Engineer: The target is a histidine kinase from Streptomycetaceae, possibly just one domain of it: MKVSEVMSAPAVAVPARTHLREAARRMDAYDVGCVLVTDGGELCGIVTDRDLAVRVLTRGLDAGTRVDEVMTRPVTTVAATDDIHVAYRAFRRSGVRRLPVLDGRRVVGVLAVDDLLMDVFLRIGDLLGPVAWSVVKEPPGPPSMQRKT

The starting design is a 71-residue minibinder: PPNLSPSELERERERVNVLVMLAANRAVKAILEERYRYVVEVTGDEKEARALEEILRIHDRVERRFLRMLQ

Modelled complex:
């Protein structure tokens, strides 16, 4: 299974000179916990909603501050074609909750711990959903007679 | 239901699958919420409490994604 099969795409990104107000608006509009920061079309940083809350409050920043003034760098990344186990190892070793995903030098998505957890439950649904469906689709009656044969 | 078309049956099957996914996520959340209450009220372990808060937020986001799939 490849990183590209699990990641959130397209990536939500903003240019480095974007103000925090717009970055926060993008997070809200797209229901994401981070935005990627690009310069010249290439990834240069990441800003999370947690980083905004902490850094704004502790540094007295305002909504006109630029994302490149607060972004996290350098950024650990994974390739879209990497096996998903590369991503599991990266999360385990680094403690980061989100990995930007690259195809060559182009940012194509974000892989979050949320995406991996959702994939775990998708697999549980694939295993147990057919069992649940076989029961639900039968007409009401005694359990031993719910199936029409 | 007796009059579902093949495409309607497929949508209902998919809905049942998502309900299983949602139920599984909620079951894990309930266990972690019980542990969180114990940590906050009994042990006072601030580090474990913060870790559980972050894990519960991840489960909350995943729940919202499954709920959107049911719409």
């Amino acid at each position: 299974m490849k990183v590209s099969e699990v990641m959130s795409a397209p990536a939500v990104a903003v240019p480095a000179r974007t103000h925090l107000r717009e970055a926060a608006r993008r997070m809200d509009a797209y229901d994401v916990g981070c935005v990627l920061v690009t310069d010249g079309g290439e990834l240069c940083g990441i800003v999370t909603d947690r980083d905004l809350a902490v850094r704004v409050l502790t540094r007295g920043l305002d909504a006109g501050t630029r994302v490149d003034e607060v972004m996290t760098r350098p950024v650990t990344t994974v390739a879209a074609t990497d096996d998903i186990h590369v991503a599991y190892r990266a999360f385990r070793r680094s403690g980061v909750r989100r990995l930007p995903v690259l195809d060559g030098r182009r940012v194509v998505g974000v892989l979050a711990v949320d995406d991996l957890l959702m994939d775990v439950f998708l697999r549980i649904g694939d295993l147990l959903g057919p069992v649940a469906w076989s029961v639900v689709k039968e007409p009401p009656g005694p359990p031993s007679m719910q199936r029409k044969t | 239901p007796p009059n579902l078309s093949p495409s309607e049956l497929e949508r209902e099957r998919e809905r049942v699958n998502v309900l299983v996914m949602l139920a599984a996520n909620r079951a894990v959340k309930a266990i972690l919420e019980e542990r969180y209450r114990y940590v906050v009220e009994v042990t006072g372990d601030e580090k474990e409490a913060r870790a559980l808060e972050e894990i519960l937020r991840i489960h909350d986001r995943v729940e919202r994604r499954f709920l959107r799939m049911l719409q």

What is the site like?

Analyst: It is mostly helical, running from the target's Val113 to Trp133. Acidic Asp114 and Asp115 lie at one end, followed by hydrophobic Leu117, Met118, Phe121 and Leu122, then a stretch containing Gly125 and Gly129. A target loop adds Arg97. All structures and outcomes here, however plausible, are computed rather than measured.

Engineer: What does Glu54 to Ala do, in the binder's second helix?

Analyst: The starting binder has no reliable placement on the target, so Glu54 has no assignable partner. The substitution is predicted to be neutral. Placement stays uncertain with alanine, leaving no contacts to interpret. The start remains the parent sequence, meaning the best design so far, on which each new design is built and against which it is judged.

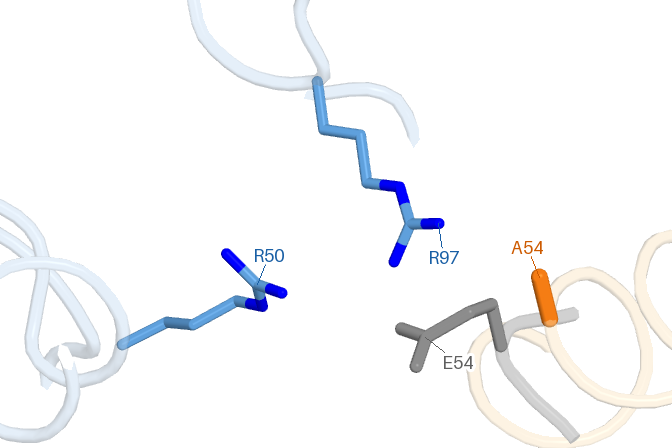
Binder Glu54 to Ala is shown with target Arg50 and Arg97, with the old side chain gray, the new one orange and the target's residues blue. These views use one predicted model apiece and draw its polar contacts as dashes; the description keeps to bonds found in a majority of the models.

Engineer: What about His59 to Phe together with Phe66 to Leu?

Analyst: Both are on the second helix, again without dependable contacts beforehand. This design comes out ahead in the prediction and becomes the parent sequence. The binder now takes a defined position, with Phe59 against the target's Leu117 and Phe121, and Leu66 against its Met118. A better fit to this hydrophobic patch is the likely reason, though the pair alone cannot show which substitution matters.

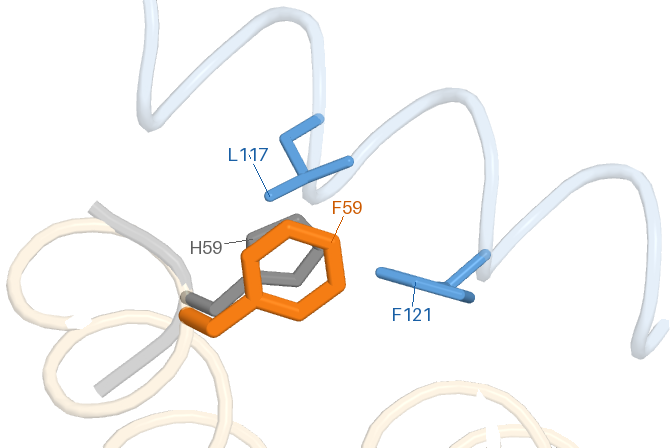
Binder His59 to Phe is shown with target Leu117 and Phe121.

Engineer: On the same helix, how do Ile58 to Met and Arg65 to Asn fare?

Analyst: Ile58 rests against the target's Asp114, while Arg65 forms a salt bridge with its Asp115 and touches its Met118. The design underperforms in silico and is dropped. The binder can no longer be placed with confidence. Asparagine has neither arginine's charge nor its reach, so losing the salt bridge is a plausible cause, but the more flexible methionine could contribute.

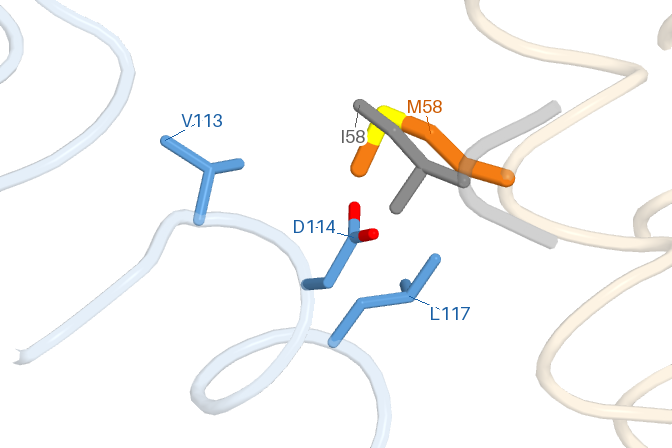
Binder Ile58 to Met is shown with target Val113, Asp114 and Leu117.

Engineer: What happens with Asn25 to Gln, on the first helix?

Analyst: Asn25 touches the target's Phe121. The design is superior by the score, so Gln25 is carried forward. Glutamine meets the same ring, and its extra methylene may let it lie there more comfortably. Elsewhere, binder Val20 gains contact with target Leu128 and binder Met69 with target Leu122, while binder Val62 leaves Phe121. The benefit may therefore involve a small resettling of both helices.

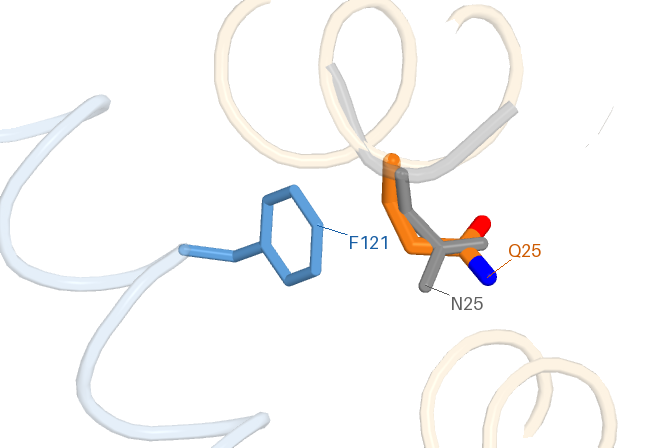
Binder Asn25 to Gln is shown with target Phe121.

Engineer: And Glu12 to Val with Val16 to Tyr?

Analyst: These sit early in the first helix. Both touch the target's Trp133, and Val16 also meets its Ala132. The design comes out far behind in the prediction, and the parent sequence stands. No trustworthy binding arrangement remains. Tyrosine may be too large for the space at 16, and valine favors a helix less than glutamate does, but the two effects cannot be separated.

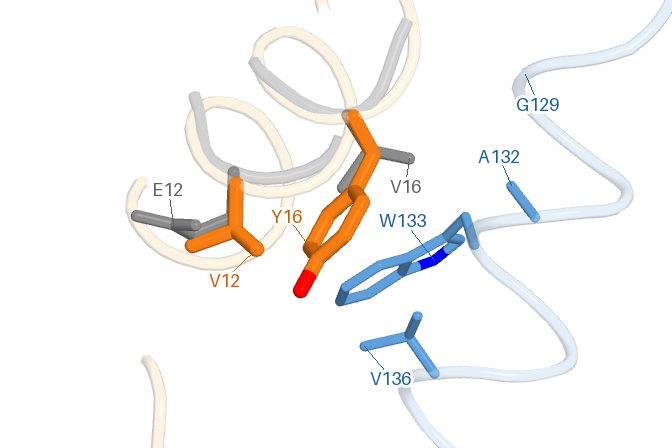
Binder Val16 to Tyr and Glu12 to Val are shown with target Gly129, Ala132, Trp133 and Val136.

Engineer: Further along that helix, what about Val20 to Ile and Ala24 to Ile?

Analyst: Val20 lies against the target's Leu128, and Ala24 against its Phe121 and Ile124. The pair is predicted to be strongly deleterious and is not kept. The binder's position becomes uncertain. Alanine to isoleucine is the larger jump in bulk, so I suspect crowding at 24, although neither substitution is seen alone. Added hydrophobic surface generally helps only where it fits.

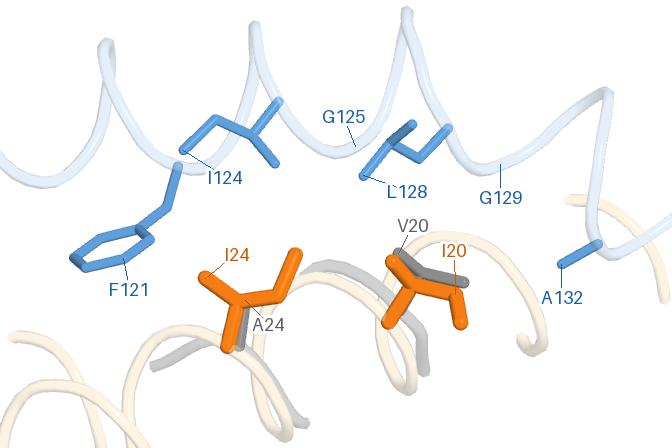
Binder Val20 to Ile and Ala24 to Ile are shown with target residues including Phe121, Ile124, Gly125 and Leu128.

Engineer: How does Glu54 to Lys do alongside Phe59 to Leu?

Analyst: On the second helix, Glu54 now makes a salt bridge with the target's Arg97, and Phe59 touches its Leu117 and Phe121. The design is inferior by the score and is set aside. Lys54 has no persistent partner, whereas Leu59 keeps both contacts and binder Val62 regains Phe121. Replacing an attractive charge pair with two positive charges is the likelier cost, though leucine may share the blame.

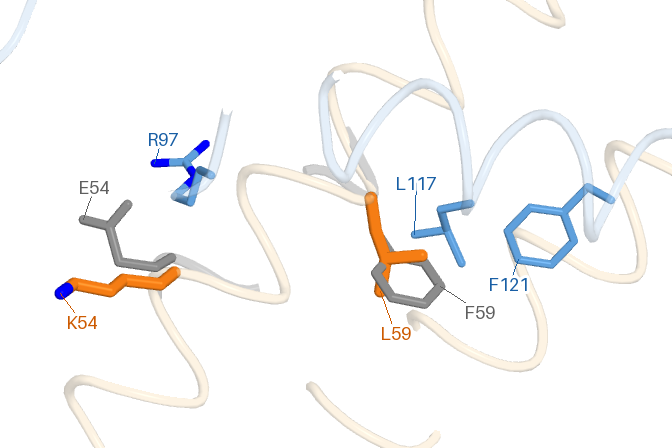
Binder Phe59 to Leu and Glu54 to Lys are shown with target Arg97, Leu117 and Phe121.

Engineer: What does Met21 to Ala do?

Analyst: Met21, in the middle of the first helix, touches the target's Phe121, Leu122 and Gly125. The design outperforms the parent sequence in silico by a wide margin and replaces it. Ala21 still meets Phe121 and Leu122. Binder Asn17 now reaches target Gly125 and hydrogen-bonds to Asp126, while binder Val16 shifts from target Ala132 to Gly129. Glycines have no side chain to hold a neighboring helix away, so trimming methionine probably lets the two helices approach more closely.

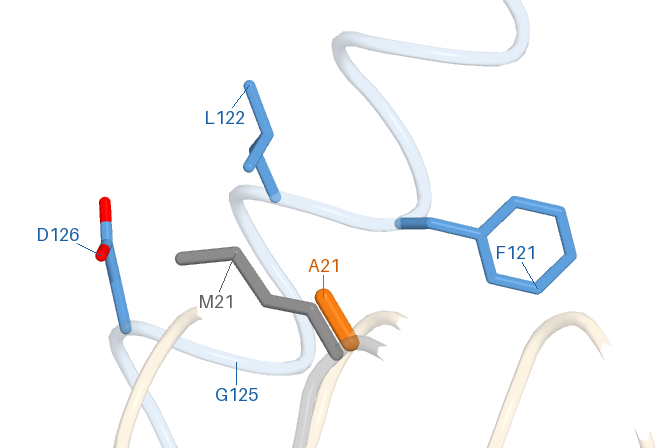
Binder Met21 to Ala is shown with target Phe121, Leu122, Gly125 and Asp126.

Engineer: What about Arg13 to Met with Ala21 to Asn, both on the first helix?

Analyst: Arg13 lies against the target's Trp133, and Ala21 against its Phe121 and Leu122. The design is far inferior by the score, so both original residues stay. The prediction no longer settles on a placement. Asparagine may put a larger, polar group into a tight hydrophobic spot, and methionine gives up any attraction between arginine's charge and the tryptophan ring. Either could be responsible.

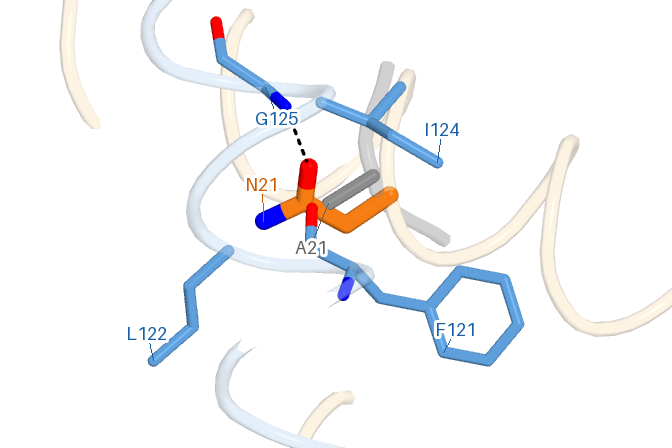
Binder Ala21 to Asn is shown with target Phe121, Leu122, Ile124 and Gly125.

Engineer: Suppose two amides on that helix trade places, Asn17 to Gln and Gln25 to Asn?

Analyst: Asn17 touches the target's Gly125 and hydrogen-bonds to its Asp126, and Gln25 touches its Phe121. The design comes out behind in the prediction and is discarded. Gln17 meets target Gly125, Gly129 and Pro130 but lacks the hydrogen bond, and binder Val16 loses Gly129. Asn25 still touches Phe121. The longer amide at 17 may be poorly placed for Asp126, but the design also undoes the earlier gain at 25, which could itself explain the decline.

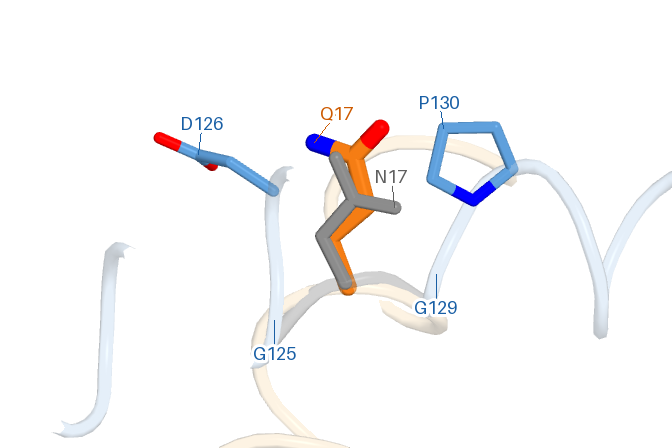
Binder Asn17 to Gln is shown with target Gly125, Asp126, Gly129 and Pro130.

Engineer: And Ala21 to Gln on its own?

Analyst: Ala21 sits against the target's Phe121 and Leu122. This design underperforms badly in silico, and alanine stays. Gln21 keeps those partners, adds target Gly125 and hydrogen-bonds to the backbone of Leu122. However, the binder loses the Asn17 hydrogen bond to Asp126, the Val16 contact with Gly129 and the Val20 contact with Gly125. Like methionine, glutamine seems to prop the helices apart, gaining contacts of its own at its neighbors' expense.

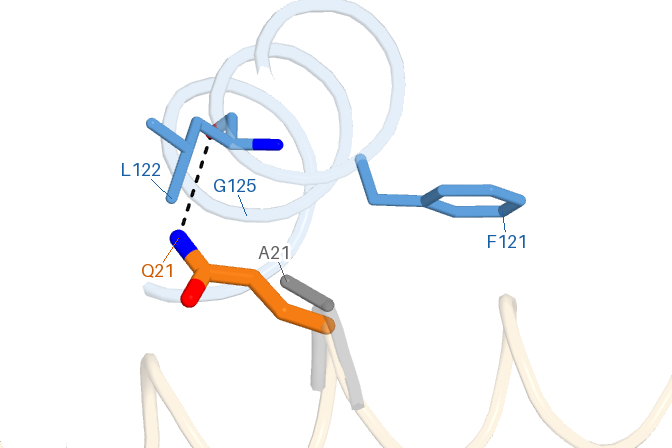
Binder Ala21 to Gln is shown with target Phe121, Leu122 and Gly125.

Engineer: What does the charge reversal Glu12 to Lys do?

Analyst: Glu12, on the first helix, touches the target's Trp133. The substitution is predicted to be neutral, and the parent sequence is unchanged. Lys12 touches the same ring, which suggests that the contact uses the hydrocarbon stem both side chains have and depends little on charge.

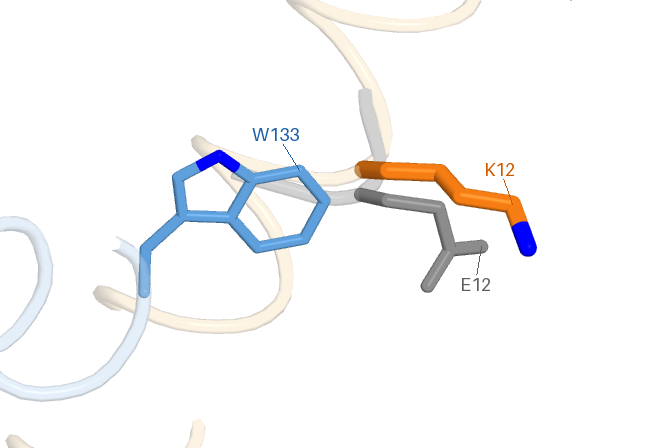
Binder Glu12 to Lys is shown with target Trp133.

Engineer: What about Phe59 to His, restoring the starting residue?

Analyst: Phe59 reaches from the second helix to the target's Leu117 and Phe121. The design comes out about level in the prediction, so Phe59 stays. Histidine keeps both contacts, and either ring apparently serves. This points to Leu66 as the more likely source of the earlier paired gain, although the binder has changed elsewhere since.

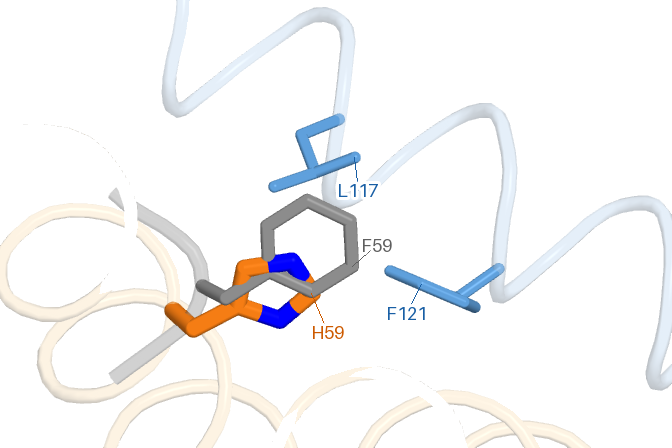
Binder Phe59 to His is shown with target Leu117 and Phe121.

Engineer: How does Asn3 to His fare?

Analyst: Asn3 is in the loop at the binder's N terminus and has no lasting contact with the target. The design is about equal by the score and is not adopted. Histidine finds no stable partner either, probably because this position lies outside the interface.

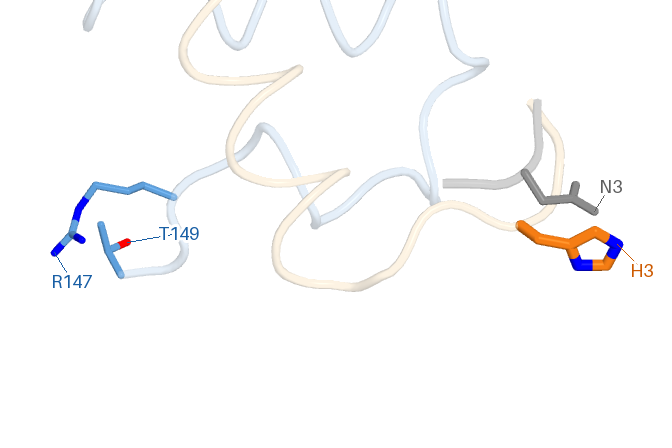
Binder Asn3 to His is shown with target Arg147 and Thr149.

Engineer: And Asn3 to Glu?

Analyst: Starting from the same unengaged asparagine, this substitution is predicted to be neutral, and Asn3 remains. Glutamate makes no consistent contact, so a negative charge here seems to offer the target little.

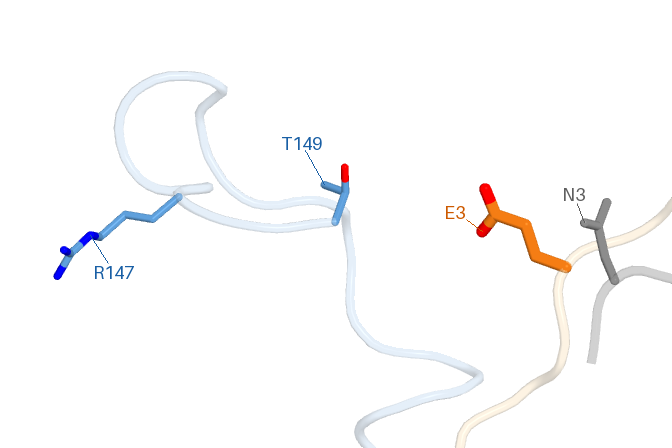
Binder Asn3 to Glu is shown with target Arg147 and Thr149.

Engineer: What happens with Val20 to Trp?

Analyst: Val20, on the first helix, touches the target's Gly125 and Leu128. The design roughly ties with the parent sequence in silico, so valine is retained. Trp20 spreads over target Leu128, Gly129 and Ala132. Meanwhile, binder Phe59 and Val62 lose target Leu117, and binder Met69 loses Met118, so gains on one helix may offset losses on the other. This tolerance of bulk at 20 also supports suspecting position 24 in the double isoleucine design.

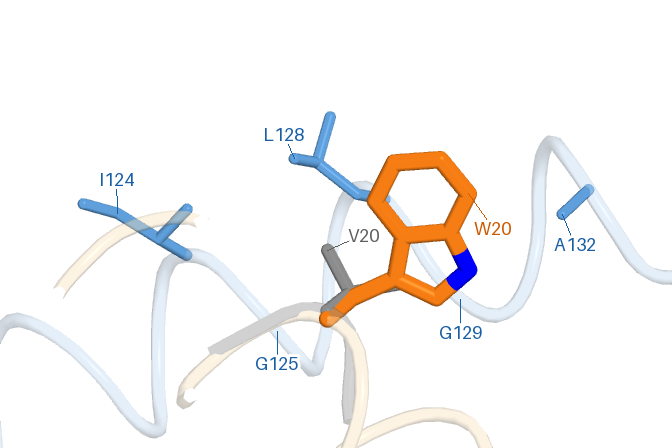
Binder Val20 to Trp is shown with target Ile124, Gly125, Leu128, Gly129 and Ala132.

Engineer: Which design is best overall?

Analyst: The one carrying Met21 to Ala, Asn25 to Gln, His59 to Phe and Phe66 to Leu. It comes out far ahead of the start and has a confidently predicted interface. Its sequence is: PPNLSPSELERERERVNVLVALAAQRAVKAILEERYRYVVEVTGDEKEARALEEILRIFDRVERRLLRMLQ

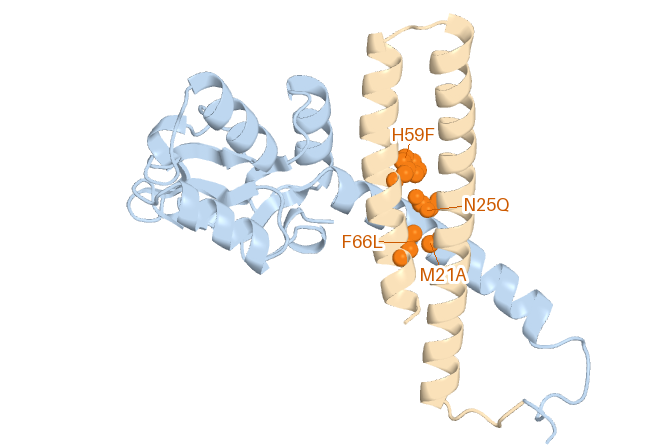
The whole final complex is shown with the target pale blue, the binder pale orange and the side chains that differ from the start as orange spheres.

Engineer: What does this target want from a binder?

Analyst: The predictions favor a first helix lying close against the target's Phe121 to Gly129 stretch. The clearest preferences are a small side chain, alanine, at binder position 21 and glutamine over asparagine at 25. Paired substitutions suggest, less firmly, keeping Ala24 and Val16 compact, Asn17 for its hydrogen bond to target Asp126, and Arg13 against target Trp133.

On the second helix, they favor hydrophobic Val62, Leu66 and Met69 over the target's Leu117, Met118 and Leu122, with either phenylalanine or histidine at 59. Complementary charges border that patch, with binder Glu54, Arg61 and Arg65 pairing with target Arg97, Asp114 and Asp115 respectively, though their individual worth is not isolated.

Binder positions 3, 12 and 20 tolerate the single substitutions seen here without benefit. The predictions disfavor long or polar side chains at 21 and, more tentatively, added bulk at 16 or 24 and the loss of the salt bridges at 54 or 65.